# Reading side-chain replacements in a nanobody against holo-[acyl-carrier-protein] synthase

The target is bacterial holo-[acyl-carrier-protein] synthase, which attaches a phosphopantetheine arm to acyl carrier protein. The site is mostly helical, mixing aromatic and charged side chains.

Target sequence: MIVGLGIDLVEIERIRRAMKNPRFVYRILTDSERALCTTPARVAGRWAAKEAVYKAVGLPLCWHDIEILQDHLGAPRVQIHSHQYDGKRLRLQVSITHERSHAAAVATLERVVMQVPTVS

Starting binder, a 120-residue nanobody: QLQLQESGPGLVKPSETLSLTCTVSGGSILDYDGNWGWIRQPPGKGLEWIGVIISLEMARYNPSLENRVTISVDTSKNQFSLKLSSVTAADTAVYYCARGPLIRGHFDHRGQGTLVTVSS

Here is the predicted structure of the unmutated complex.
């Protein structure tokens, strides 16, 4: 059952200008993410994805609480680092796309329902 | 000694734009990179965060307000501002400017607050 949905769109040029302050990237990206995101387009994608995840989850997550890395096929993999997030019962997925001038992302949060044995 | 002071009209007509300015003294908004923003308290309700500056050009906003809110910075005046468009009576609140971390209402410094009433 889908219990959360978030979307975000950001202009890559605004991210490029923000990156002139080197603290910006360190503030929003973890060390592992910075190794993957060396261009304004990739940073913009992670910004949009973290905003989408933040909207979908609804917890008071900081930027580093949301970590978006890649699997071996290059697809985004999201991990939440917060004790308030019940990862055992929740499934979070994110998709990121880029256009020449913008990056966009969508996040879905699903509650995984375990079948409870019925006693009759 | 860091001080934040809100200024702006106390009465705004429905459908118009609420506009407030925060003047920072006793420190520079450039010396504390990020974490400047706005919170509000509607009558009889708890604090609601509005948004936080991540960089001079980038902000994170409360998703419930994102489509109507802009926070901007004027470094030459050591000020940052709030614009909230298309206001209704539900936007009547005491508005505070504040310093970080401003995630869902957390802050370590704030102004005295200014009441903004949305009324015909």
């Amino acid at each position: 059952m889908i219990v959360g949905l978030g979307i975000d769109l950001v202009e890559i040029e605004r991210i490029r200008r923000a990156m002139k302050n080197p603290r910006f990237v360190y503030r929003i990206l973890t060390d592992s993410e910075r190794a993957l995101c060396t261009t304004p387009a990739r940073v913009a994608g992670r910004w949009a994805a973290k905003e989408a995840v933040y909207k979908a989850v609804g917890l008071p997550l900081c930027w580093h609480d949301i970590e978006i890395l890649q699997d071996h096929l290059g697809a985004p993999r999201v991990q939440i680092h917060s004790h308030q997030y019940d990862g055992k019962r929740l499934r979070l997925q994110v998709s990121i796309t880029h256009e020449r001038s913008h990056a966009a992302a969508v996040a879905t949060l699903e509650r995984v329902v375990m079948q409870v044995p019925t006693v009759s | 000694q860091l001080q934040l002071q809100e200024s702006g009209p106390g009465l705004v007509k429905p459908s118009e734009t609420l506009s407030l300015t925060c003047t920072v003294s006793g420190g520079s908004i450039l010396d504390y990179d990020g974490n400047w923003g706005w919170i509000r308290q509607p009558p009889g309700k708890g604090l609601e965060w509005i948004g936080v500056i991540i960089s001079l050009e980038m902000a994170r906003y409360n998703p419930s307000l994102e489509n109507r809110v802009t926070i901007s910075v004027d470094t030459s005046k050591n000020q940052f501002s709030l614009k909230l468009s298309s206001v209704t009576a539900a936007d009547t609140a005491v508005y505070y400017c504040a310093r970080g971390p401003l995630i869902r209402g957390h802050f370590d410094h704030r102004g005295q607050g200014t009441l903004v009433t949305v009324s015909s």

Every structure and binding outcome here comes from computation, not experiment. Numbering runs sequentially along each chain rather than following an antibody scheme. Each candidate is made from, and compared with, the best design so far, called the working design.

## 1. R60P/R104M

Binder Arg60, in CDR2, forms a salt bridge with target Glu51 and rests against Tyr54 and Trp63. Binder Arg104, in CDR3, meets target Pro60 and hydrogen-bonds to the Gly58 backbone. Would you expect R60P/R104M to help this binder engage the target?

No, it is predicted to hinder engagement, and no reliable pose emerges. Losing the salt bridge or constraining the backbone with proline may contribute.

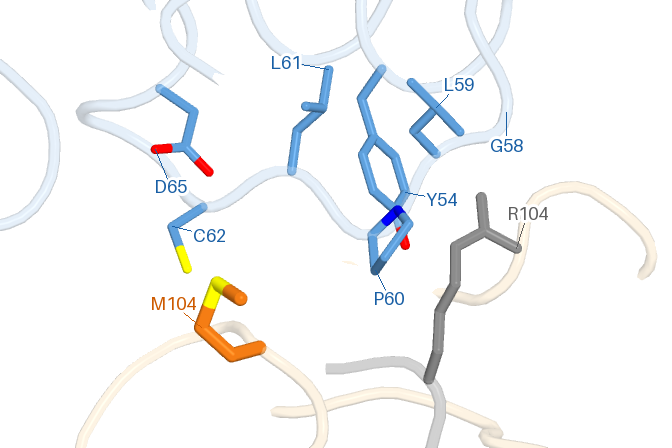
R104M near target Gly58 and Pro60, with the old side chain gray, the new one orange and target residues blue. These views use one predicted model apiece and draw its polar contacts as dashes; the discussion ignores those that don't recur across predictions.

## 2. N35D/R60Y

Binder Asn35, in CDR1, hydrogen-bonds to target Arg27, while binder Arg60 pairs with target Glu51. Would the N35D/R60Y variant bind less well than the working design?

No, it is predicted to bind about as well, and the working design stays. Asp35 grazes target Trp63, while Tyr60 lies against target Trp47 and hydrogen-bonds to it. This aromatic contact may offset the lost salt bridge.

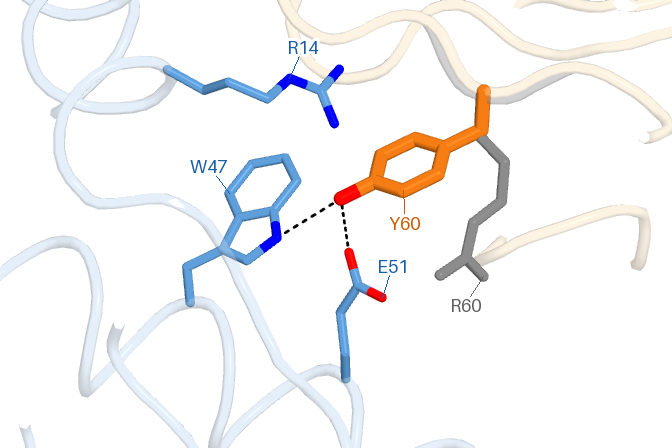
R60Y beside target Arg14, Trp47 and Glu51.

## 3. D33G/I54W/R104L

Binder Asp33 brushes target Arg23 and Arg27, binder Ile54 nestles against target Arg27, Trp47 and Trp63, and binder Arg104 meets target Gly58 and Pro60. Would D33G/I54W/R104L be a step backward?

Yes, predicted binding worsens, and the binder's placement is uncertain. Tryptophan may be too bulky for the space isoleucine fills, although its effect is not isolated.

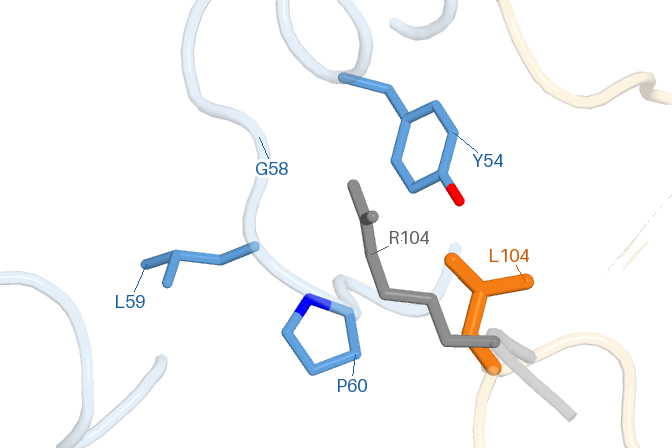
R104L near target Tyr54, Gly58 and Pro60.

## 4. E57S/M58E

In CDR2, Glu57 forms a salt bridge with target Arg17, and binder Met58 sits among target Arg14, Ile15, Ala18, Phe24 and Trp47. How would binding shift with E57S/M58E?

It is expected to weaken. The new contacts cannot be assigned, but the pair plausibly loses a salt bridge while pushing a charge into a largely hydrophobic pocket.

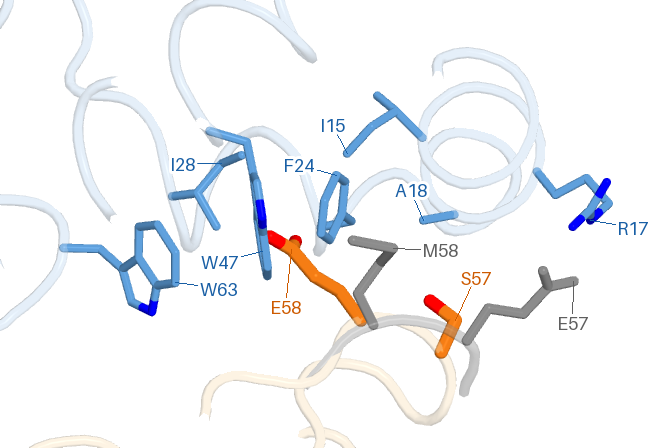
M58E and E57S with target Ile15, Arg17, Phe24 and Trp47.

## 5. E57H/R104D

Binder Glu57 pairs with target Arg17, and binder Arg104 lies along target Gly58 and Pro60. True or false: E57H/R104D changes binding very little?

False; computed binding deteriorates, leaving no dependable pose. Histidine lacks glutamate's negative charge and aspartate lacks arginine's reach and hydrogen-bond donors, so either could be responsible.

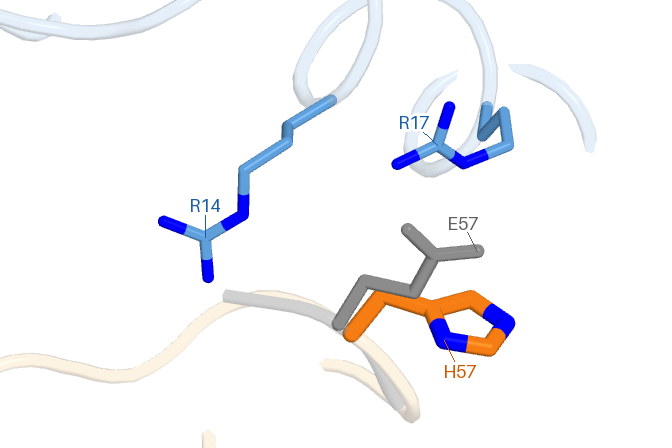
E57H beside target Arg14 and Arg17.

## 6. R60V/R104G

Binder Arg60 reaches target Glu51, Tyr54 and Trp63, while binder Arg104 reaches target Gly58 and Pro60. Would you expect R60V/R104G to help engagement?

No, it is predicted to hinder it. The modelled arrangement is uncertain, but valine and glycine are probably too short to preserve the arginines' contacts.

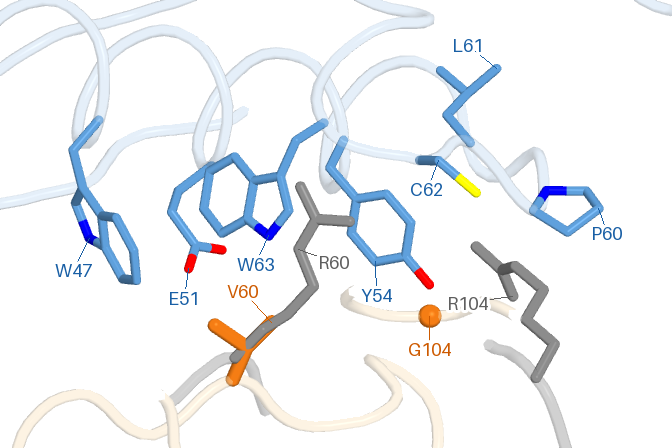
R60V and R104G with target Glu51, Tyr54, Pro60 and Trp63.

## 7. I54G/I103L

Binder Ile54 touches target Arg27, Trp47 and Trp63, and Ile103 in CDR3 leans on target Cys62. Would the I54G/I103L variant bind less well than the working design?

Yes, it is predicted to bind less well, and it has no settled pose. Glycine may leave a hollow beside the two tryptophans, a more drastic change than exchanging isoleucine for leucine.

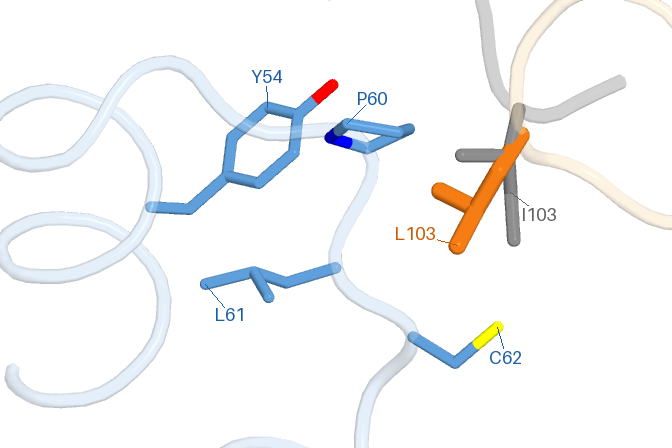
I103L near target Pro60, Leu61 and Cys62.

## 8. E57V/R60E

Binder Glu57 and Arg60 form salt bridges with target Arg17 and Glu51, respectively. Would E57V/R60E be a step backward?

No, the prediction is more like standing still, so the starting binder remains the working design. Val57 settles against target Ala18, Asn21 and Phe24, and binder Glu60 pairs with target Arg14. These new partners may compensate for the old ones.

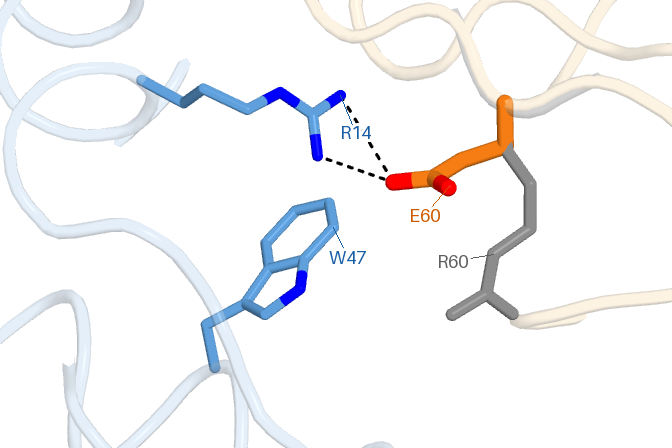
R60E beside target Arg14 and Trp47.

## 9. G34D/L56E/I103L

Gly34 in CDR1 and Leu56 in CDR2 have no consistent target partner, while binder Ile103 rests on target Cys62. How would binding shift with G34D/L56E/I103L?

It is predicted to strengthen, and all three replacements enter the working design. Asp34 and Leu103 only brush target Arg27 and Cys62, respectively, and Glu56 makes no lasting contact. Elsewhere, binder Asp33 gains a salt bridge with target Arg23, and the binder's Ile53 backbone hydrogen-bonds to target Arg27. Added negative charge may suit this arginine-rich surface.

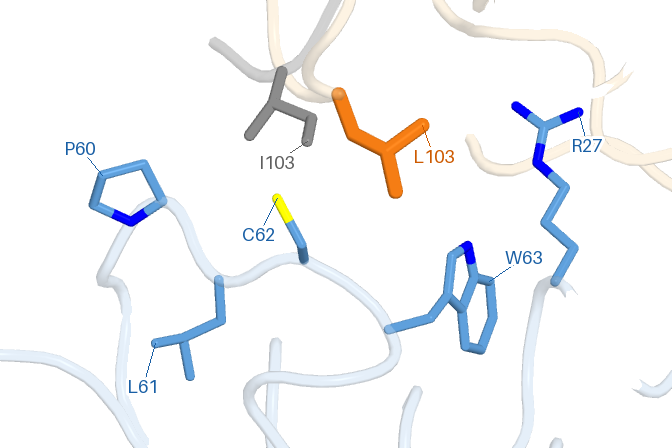
I103L with target Arg27, Cys62 and Trp63.

## 10. L102M/R104M

In CDR3, Leu102 skims target Cys62, and binder Arg104 now lacks a regular partner. True or false: L102M/R104M changes binding very little?

True, according to the prediction, and neither replacement is kept. Met102 still skims target Cys62 and Met104 rests on target Pro60, but binder Ile54 loses its contact with target Arg27. Gain and loss may cancel.

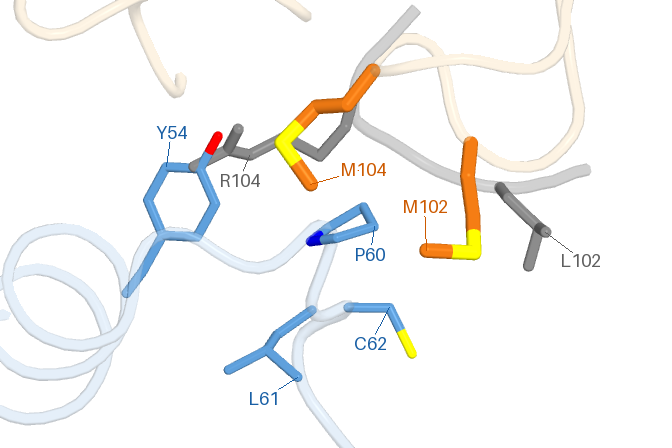
R104M and L102M near target Pro60 and Cys62.

## 11. M58I/A59L

Binder Met58 fills the space between target Arg14, Ile15, Phe24 and Trp47, and binder Ala59 lightly touches that tryptophan. Would you expect M58I/A59L to help engagement?

No, it is predicted to hinder engagement severely, with no trustworthy pose. Both new residues are hydrophobic, so shape is a likelier problem: branched isoleucine may fit poorly where flexible methionine does well, or leucine may crowd the tryptophan.

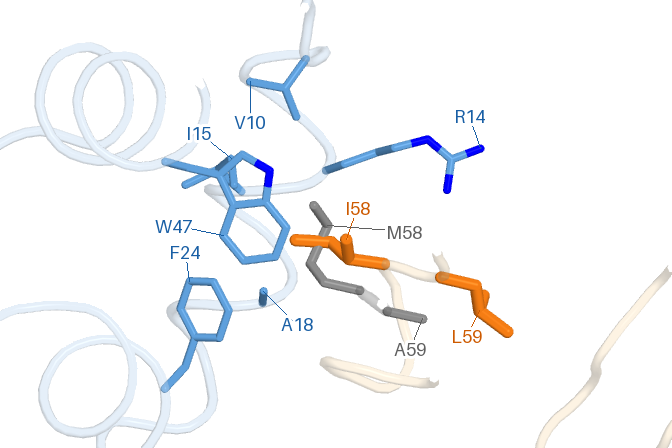
M58I and A59L among target Arg14, Ile15, Phe24 and Trp47.

## 12. I53V/R60N/L103T

The binder's Ile53 backbone bonds to target Arg27, and binder Leu103 grazes target Cys62. Binder Arg60 meets target Glu51, Tyr54 and Trp63, and now hydrogen-bonds to the Leu61 backbone. Would I53V/R60N/L103T bind less well than the working design?

Yes, far less well in the prediction, and its contacts are unresolved. Asparagine, short and neutral, probably cannot span arginine's partners, though the other replacements may contribute.

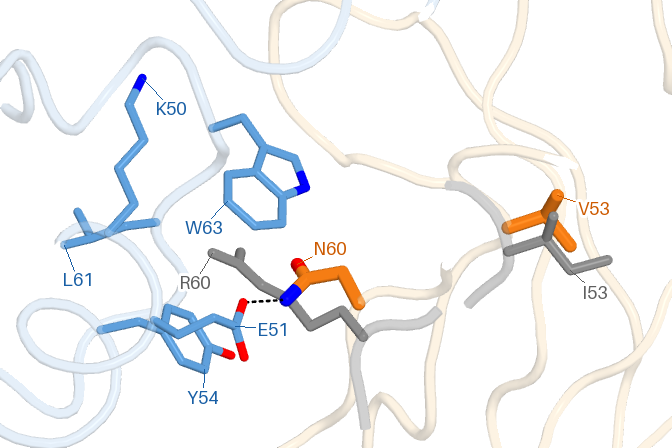
R60N and I53V with target Glu51, Tyr54, Leu61 and Trp63.

## 13. D34E/R104L

Binder Asp34 makes glancing contact with target Arg27, and binder Arg104 has no consistent partner. Would D34E/R104L be a step backward?

No, it is a predicted step forward, and both replacements are kept. Glu34 makes a backbone hydrogen bond to target Arg27, and Leu104 lies against target Pro60. A better-seated CDR1, the nonpolar contact, or both could explain the gain.

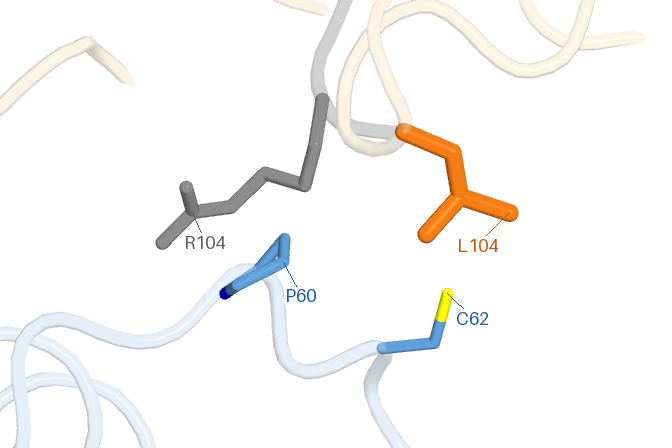
R104L beside target Pro60 and Cys62.

## 14. N35Y/R60P

Binder Asn35 hydrogen-bonds to target Arg27, while binder Arg60 engages target Glu51, Tyr54, Leu61 and Trp63. How would binding shift with N35Y/R60P?

It is expected to weaken sharply, and the binder cannot be placed reliably. Proline offers neither arginine's charge nor its hydrogen bonds, a possible cause shared with candidate 1. Tyrosine may also crowd CDR1.

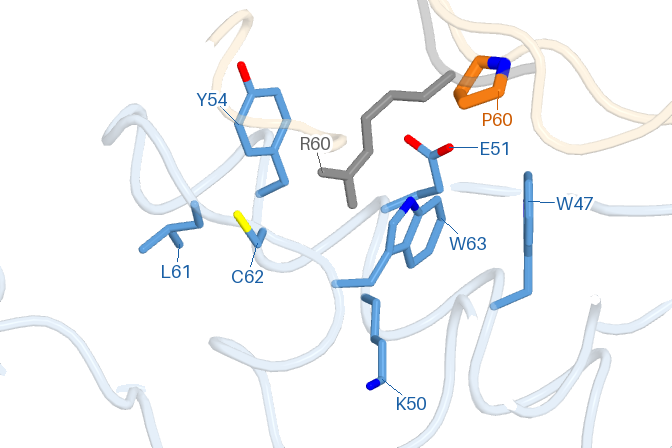
R60P near target Glu51, Tyr54, Leu61 and Trp63.

## 15. Y32E/E34Q/N35Q

In CDR1, Tyr32 lies across target Asn21, Arg23 and Phe24, while binder Glu34 and Asn35 hydrogen-bond to target Arg27. True or false: Y32E/E34Q/N35Q changes binding very little?

False; modelled binding deteriorates greatly. Glu32 and Gln34 merely graze target Arg23 and Arg27, respectively, and Gln35 has no stable contact. Binder Glu57 gains contact with target Ala18, and binder Leu104 with target Tyr54, but these apparently cannot make up for the lost ring and hydrogen bonds.

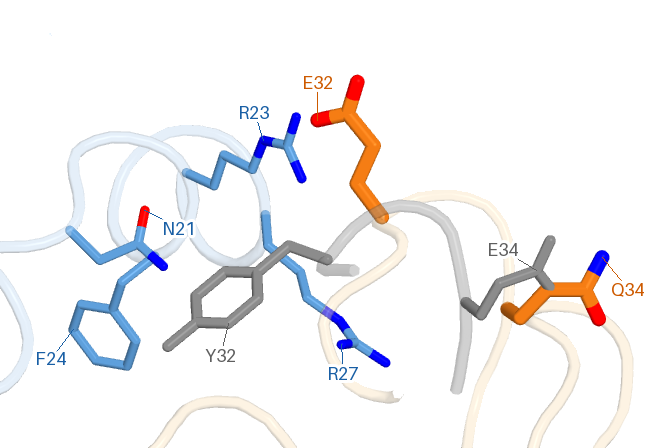
Y32E and E34Q with target Asn21, Arg23, Phe24 and Arg27.

## 16. N35E/L104R

Binder Asn35 hydrogen-bonds to target Arg27, and binder Leu104 rests on target Pro60. Would you expect N35E/L104R to help engagement?

Yes, it is predicted to help, and this becomes the working design. Glu35 only brushes target Arg27, but binder Tyr32 now lies against that arginine and makes a backbone hydrogen bond to it. The restored Arg104 meets target Cys62 and forms a salt bridge with target Asp65. These differ from its starting partners, suggesting that its value depends on the surrounding sequence.

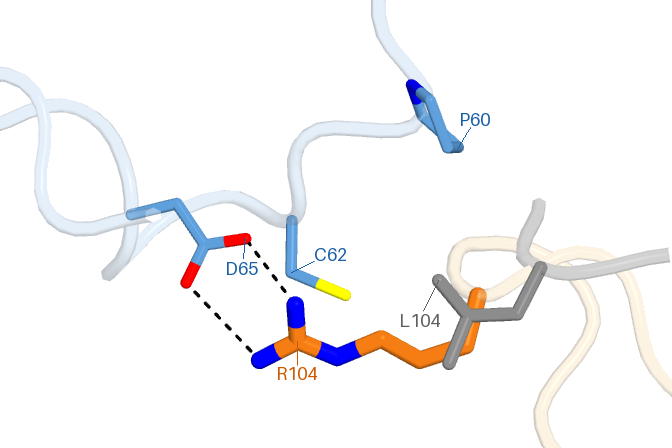
L104R beside target Pro60, Cys62 and Asp65.

## 17. Y32V/S55N/R60L

Binder Tyr32 covers target Asn21, Arg23, Phe24 and Arg27, and binder Ser55 touches that phenylalanine. Binder Arg60 holds target Glu51, Tyr54, Leu61 and Trp63. Would Y32V/S55N/R60L bind less well than the working design?

Yes, predicted binding is far weaker, with no credible pose. Removing both an aromatic surface and a salt bridge probably disturbs two parts of the interface at once.

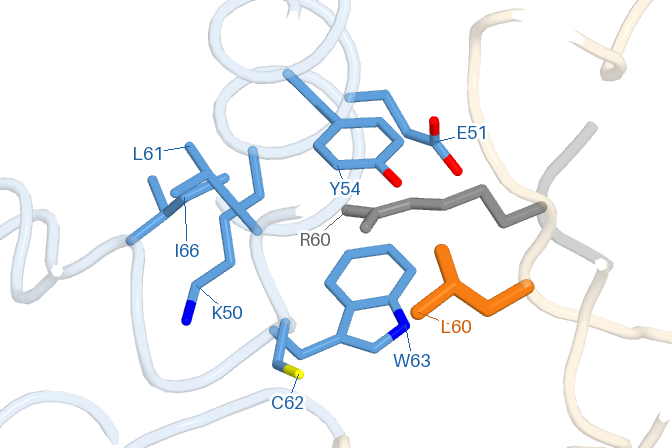
R60L near target Glu51, Tyr54, Leu61 and Trp63.

## What does this target want from a binder?

The best design is candidate 16, predicted to bind far better than the start. It carries G34E/N35E/L56E/I103L.

Final sequence: QLQLQESGPGLVKPSETLSLTCTVSGGSILDYDEEWGWIRQPPGKGLEWIGVIISEEMARYNPSLENRVTISVDTSKNQFSLKLSSVTAADTAVYYCARGPLLRGHFDHRGQGTLVTVSS

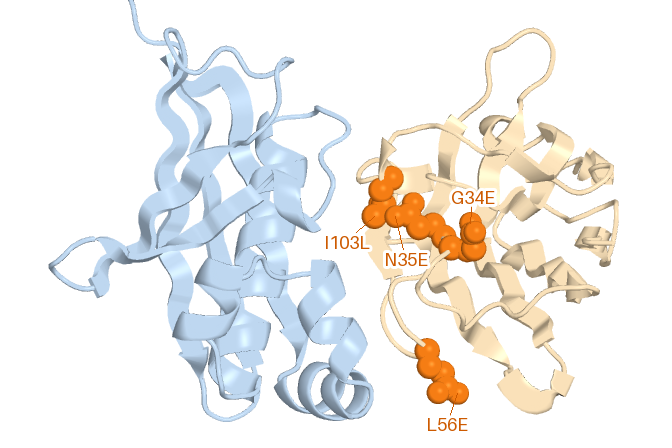
The final complex, with the target pale blue, the binder pale orange and side chains that differ from the start as orange spheres.

The predictions favor a hydrophobic center in CDR2, with Ile54 and flexible Met58 against target Phe24 and Trp47, and small Ser55 alongside. In CDR1 they favor aromatic Tyr32 followed by acidic residues, facing target Arg23 and Arg27. Binder Asp33 supplies the salt bridge there, while target Arg27 is held largely through backbone hydrogen bonds.

Charged side chains surround this center: binder Glu57, Arg60 and Arg104 pair with target Arg17, Glu51 and Asp65, respectively. Framework Trp49, Pro63 and Glu66 add contacts around target Tyr54 and Lys55, though no candidate tests them.

The predictions discourage glycine or tryptophan at binder position 54, charge or branching at 58, loss of the ring at 32, and proline, valine, leucine or asparagine at 60. Tyrosine and glutamate at 60 break even in candidates where they find other partners. Because every candidate combines replacements, these preferences remain inferences about individual positions.